Tuning a nanobody against an anti-sigma factor antagonist

The surface this nanobody covers is largely helical, with a short connecting loop and a proline-rich tail beside it. It belongs to an anti-sigma factor antagonist from Catellatospora, and it mixes hydrophobic side chains with charged ones. Every structure and outcome here is computed, so experiments might tell a different story.

Target sequence: MSGTPAFEVRCRPGPDGVDVAVRGEIDLAVCDLLVAELRDAVKLGDPVVVDLAEVTFIDSTGVRALFEGYRAAEQIGHRLRVKNAHDWVARVLSITGVLDVLGAPEEADEAPGIRGGLAEPPGGAEPPRR

Starting nanobody: EVQLVESGGGLVQAGGSLGLSCSASGLTFSAVQMGWYRQAPGKQREFVARINIFDYTDYADTVKGRFTISRDNAKNTVYLQMNSLKPEDTAVYYCSSLYSYDGNYWGQGTLVTVSS

Numbering runs sequentially along each chain, without an antibody scheme. At the start, the binder's CDR2 loop lies against the target's V63, R64, F67, Y70 and T96 to V98, while CDR1 meets I95 and CDR3 reaches W88, R91 and P121. Each trial edits the best binder so far, called the parent, and is compared with it.

What do F54S and L98Q do to the interaction with the target? In CDR2, F54 rests against the target's V63, R64, F67 and V98, while L98 in CDR3 only grazes the target's P121. The pair is predicted to loosen the interaction greatly, and the parent stays. The variant has no reliable pose from which to read contacts. Serine probably leaves a hydrophobic patch uncovered, though the glutamine may share the blame.

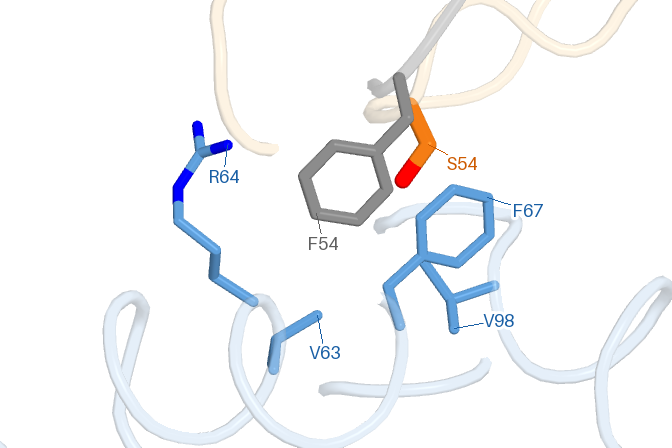
F54S, with the variant laid onto the earlier pose, shows the old side chain in gray, the new in orange and the target's V63, R64, F67 and V98 in blue. The close-ups each come from a single predicted structure, whose polar contacts are dashed; only those that persist from model to model count as bonds in the text.

Do Y56F and Y101R strengthen binding? Y56 in CDR2 lies against the target's F67, Y70 and V101 and hydrogen bonds to its E74, and Y101 in CDR3 leans on the target's W88 and R91. No, predicted binding gets much weaker, and both edits are dropped. No convincing complex emerges. Phenylalanine lacks the hydroxyl that reached E74, and arginine could bring a like charge near R91, but this trial cannot separate the two.

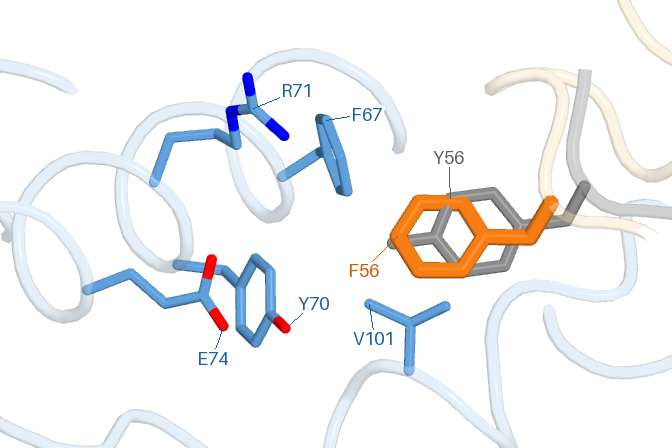
Y56F is shown with the target's F67, Y70, R71, E74 and V101.

Is Q33F tolerated without loss of affinity? Q33 in CDR1 makes a backbone-to-backbone hydrogen bond with the target's I95 and sits against its G97. No, much of the predicted affinity is lost, so the parent stands. The model cannot place this variant with confidence. Where two backbones approach so closely, there may be no room for a rigid ring.

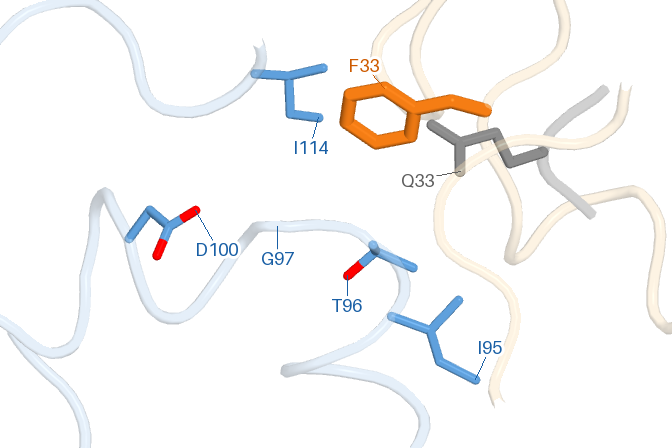
Q33F is shown with the target's I95, T96, G97, D100 and I114.

How do F54W and N104L affect recognition of the target? F54 covers the target's patch around V63 and F67, whereas N104 in CDR3 has no lasting contact. Predicted recognition suffers badly, and neither edit is kept. The binder's placement becomes uncertain. Tryptophan is aromatic too but may be too large for this patch, although an effect of the leucine cannot be excluded.

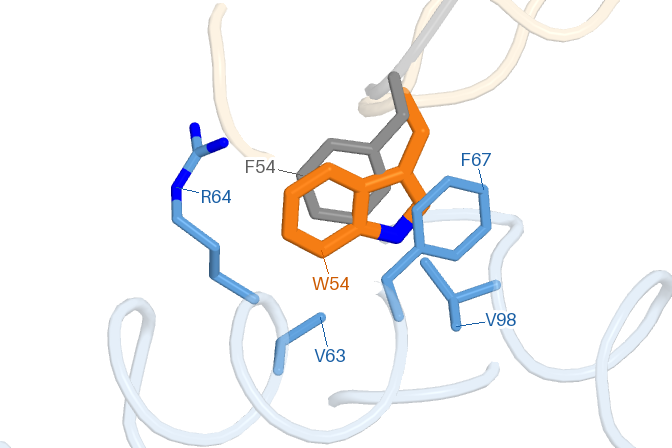
F54W, with the variant laid onto the earlier pose, is shown with the target's V63, R64, F67 and V98.

Is L98P an improvement or a regression? The parent's L98 just brushes the target's P121. It is an improvement in predicted binding, and the variant becomes the parent. The pose shifts and P98 settles against the target's I95. Meanwhile the binder's Y99 leaves the target's S94 and I95, and its Y101 leaves W88. Proline restricts the backbone, so it may hold CDR3 in a shape that is worth more than the packing given up.

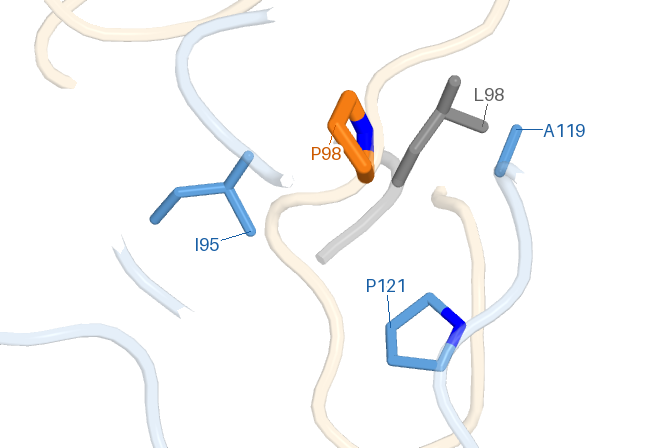
L98P is shown with the target's I95, A119 and P121.

What do Q33A and Y101M do to the interaction? Q33 still has its backbone bond to the target's I95 and its contact with G97, while Y101 now only skims the target's P122. Nothing notable happens: the modelled interaction holds, and the parent is retained. In a shifted pose, A33 keeps the backbone bond but loses G97, and M101 lies against the target's R91. Either both old side chains matter little, or a gain offsets a loss.

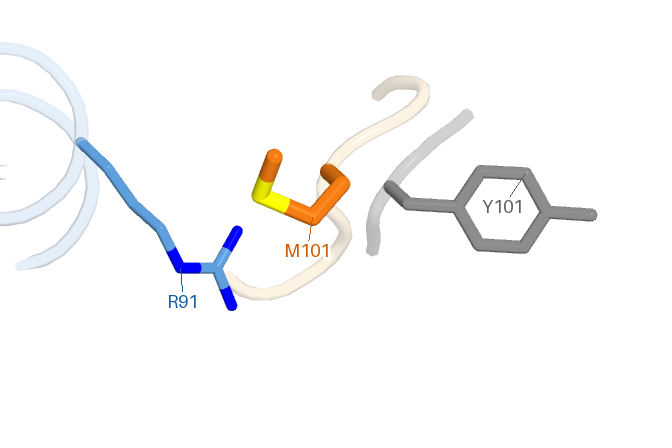
Y101M, with the old binder laid onto the new pose, is shown with the target's R91.

Do D58Q and Y101G strengthen binding? D58 in CDR2 has no steady partner, and Y101 makes only its glancing contact with the target's P122. Yes, predicted binding strengthens, and both edits pass into the new parent. The pose moves, Q58 hydrogen bonds to the backbone of the target's D100, and G101 makes no persistent contact. Replacing an acid with a neutral amide near D100 plausibly eases repulsion while supplying a donor. Glycine might also help CDR3 turn, so the credit remains undivided.

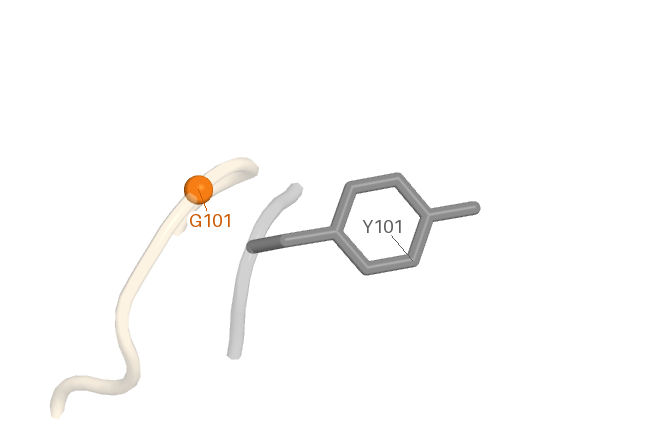
Y101G is shown with the old binder laid onto the new pose and no target residue close enough to draw.

Is A31S tolerated without loss of affinity? A31 in CDR1 lightly touches the target's I95 and T96. Yes, predicted affinity is essentially unchanged, and the parent stays. S31 touches the same residues just as lightly, so its hydroxyl seems to find no use. The pose shifts and the binder's W106 meets the target's E126, with no evident benefit.

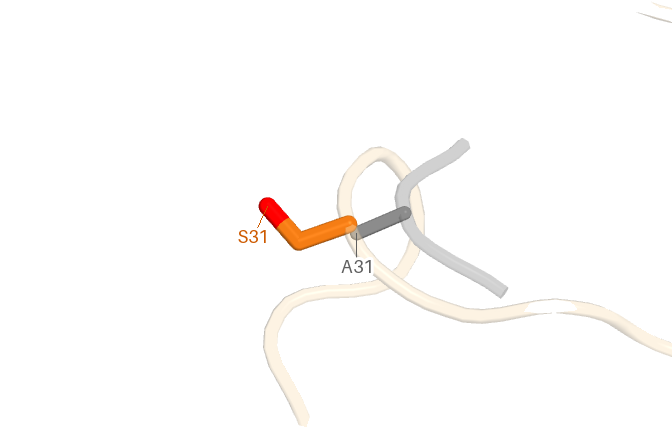
A31S is shown with no target residue close enough to draw.

How does N104Q affect recognition? In this parent, N104 grazes A119 and P122 in the target's tail. Predicted recognition looks essentially the same, and the edit is not carried forward. The pose shifts and Q104 has no steady contact, which suggests that the asparagine's light touch contributes little.

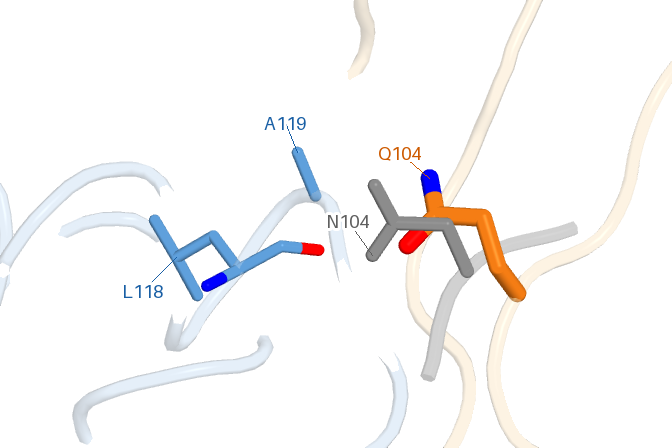
N104Q is shown with the target's L118 and A119.

Is the pair Q33R and I53N an improvement or a regression? Q33 now hydrogen bonds to the target's D100, besides meeting I95 and G97. I53 in CDR2 rests on the target's T96 and bonds to it backbone to backbone. The pair is a large predicted regression and is discarded. No trustworthy pose remains. Arginine might seem a natural partner for D100, but it could crowd this close approach, and asparagine gives up a hydrophobic surface. Either could be responsible.

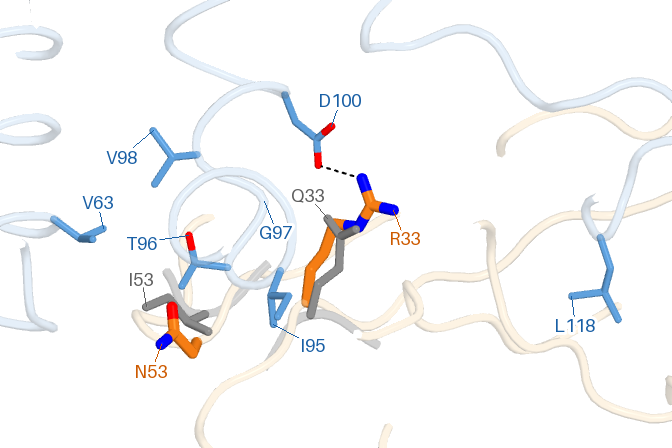
Q33R and I53N are shown with the target's V63, I95, T96, G97, V98, D100 and L118.

What do Q33A and N104H do to the interaction? Q33 engages the target's I95, G97 and D100, and N104 brushes its A119 and P122. They tighten the predicted interaction, and this variant becomes the parent. A33 keeps only the backbone bond to I95, and H104 lightly touches the target's A119, P121 and P122. As the pose shifts, the binder's Y99 gains a backbone hydrogen bond to the target's R91 and packing against P122, and its W106 comes to rest on L118. The pair may let CDR3 seat better against the tail, but neither edit is tested alone here.

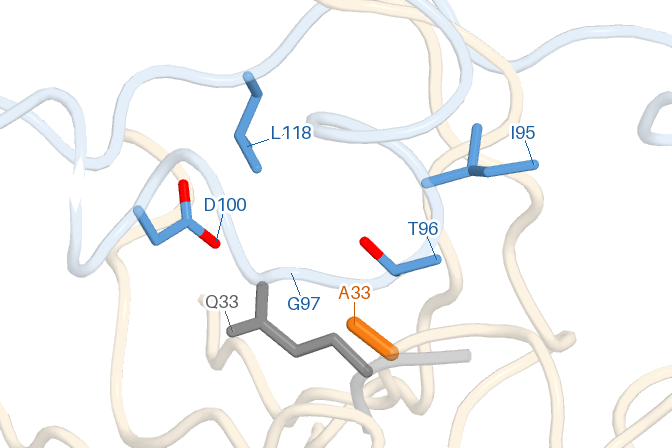
Q33A is shown with the target's I95, T96, G97, D100 and L118.

Does P98A strengthen binding? P98 lies against the target's I95. No, predicted binding gets weaker, so proline stays. A98 still reaches I95, but the pose shifts and the binder's Y99 loses its backbone bond to the target's R91. Since both leucine and alanine fare worse in their comparisons, proline's value probably lies in shaping the loop.

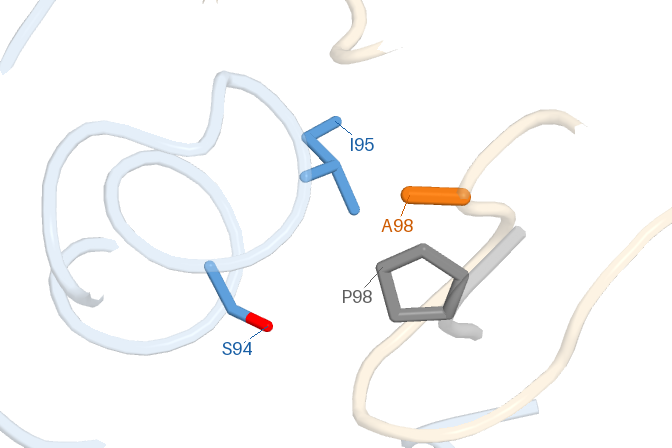
P98A is shown with the target's S94 and I95.

Is I53V tolerated without loss of affinity? I53 has both packing and a backbone bond with the target's T96. Yes, computed affinity stays about level, and the parent is kept. V53 preserves both interactions, although in the shifted pose the binder's W106 leaves the target's L118. A slightly smaller branched, hydrophobic side chain appears sufficient here.

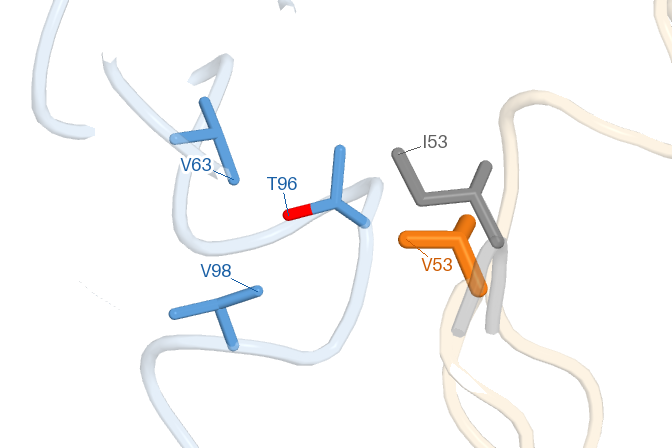
I53V is shown with the target's V63, T96 and V98.

How does H104D affect recognition? H104 sits lightly against the target's A119, P121 and P122. Predicted recognition suffers, and histidine is retained. D104 finds no steady partner and the pose moves. The binder's Y99 loses the target's R91 and P122, and its W106 loses L118, undoing the gains that came with Q33A and N104H. A charged carboxylate probably suits this nonpolar stretch of tail poorly.

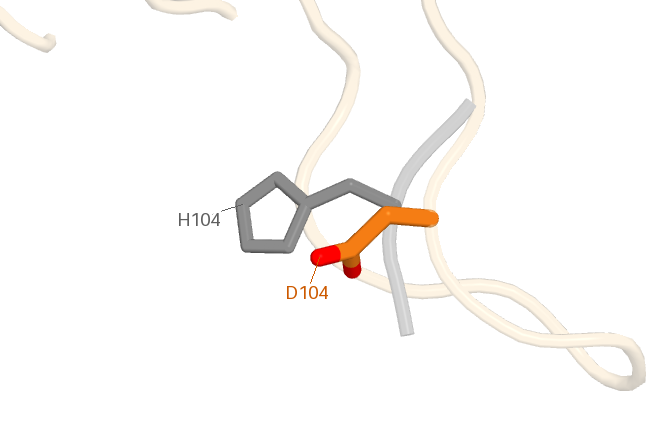
H104D is shown with the old binder laid onto the new pose and no target residue close enough to draw.

Is Q58A an improvement or a regression? Q58 hydrogen bonds to the backbone of the target's D100. It is a regression in predicted binding, so glutamine stays. A58 has no lasting contact, and the pose shifts. Alanine is just as uncharged as glutamine, so the amide's bond appears to matter beyond any benefit from removing the original acid.

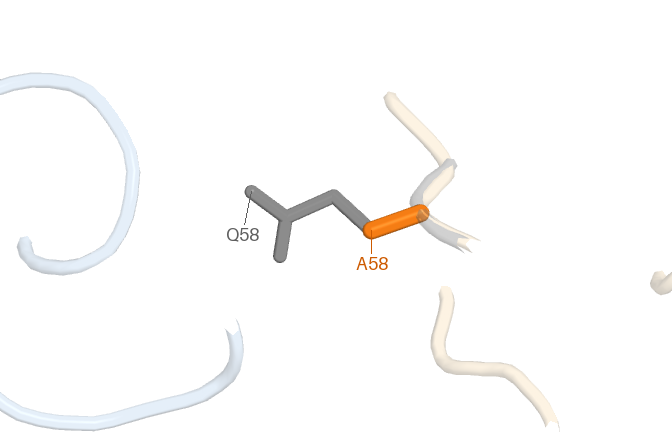
Q58A is shown with the old binder laid onto the new pose and no target residue close enough to draw.

What does F54V do to the interaction? F54 spans the target's V63, R64, F67 and V98. The edit loosens the predicted interaction greatly and is dropped. V54 reaches only R64 and F67. In the altered pose, the binder's I53 picks up the target's V63 and a backbone bond to R64, while its Q58 loses the bond to D100. Hydrophobicity alone seems insufficient: with serine and tryptophan also appearing in much poorer variants, the patch probably favors phenylalanine's size and shape.

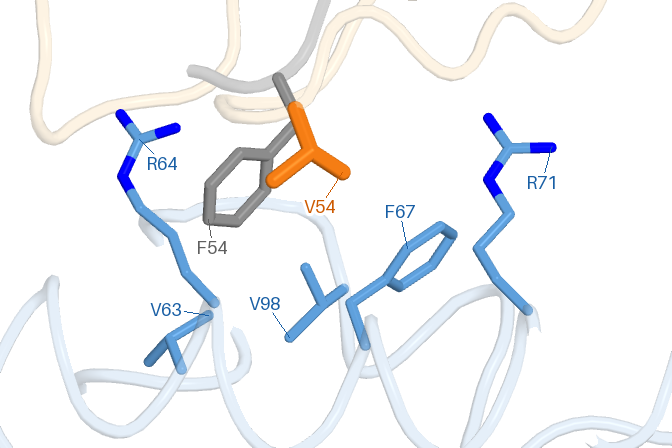
F54V is shown with the target's V63, R64, F67, R71 and V98.

The best design overall carries Q33A, D58Q, L98P, Y101G and N104H. It is predicted to bind far better than the starting nanobody, and its interface is modelled with confidence.

Final nanobody: EVQLVESGGGLVQAGGSLGLSCSASGLTFSAVAMGWYRQAPGKQREFVARINIFDYTQYADTVKGRFTISRDNAKNTVYLQMNSLKPEDTAVYYCSSPYSGDGHYWGQGTLVTVSS

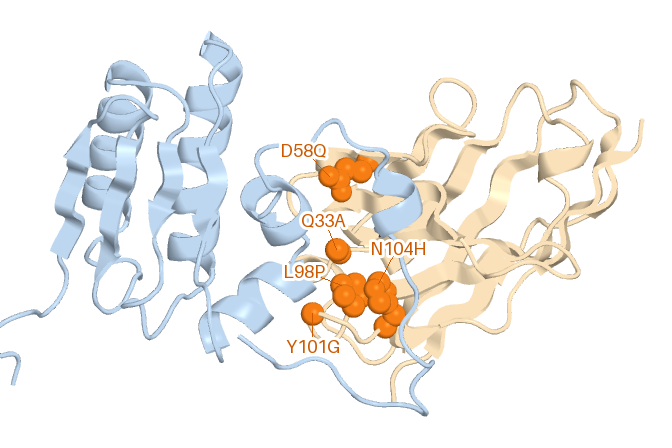
The whole final complex shows the target in pale blue, the binder in pale orange and the side chains that differ from the start as orange spheres.

The predictions favor a binder anchored through CDR2, with F54 covering the target's V63, R64, F67 and V98, and Y56 lying against its F67, Y70 and V101. Backbone bonds to the target's I95 and T96 come from binder positions 33 and 53, where alanine suffices at the first and isoleucine or valine at the second. The target's D100 takes a backbone hydrogen bond from the binder's Q58 and a salt bridge from its R50, which no trial tests.

In CDR3, the predictions favor proline at 98 against the target's I95, apparently positioning Y99 by the target's R91 and P122. Position 101 can do without a side chain, and histidine suits 104, while the binder's framework residues Y37, R45 and W106 gather around the target's L118. The changes to avoid are bulk at 33, a different size at 54, alanine at 58 or 98, and an acid at 104.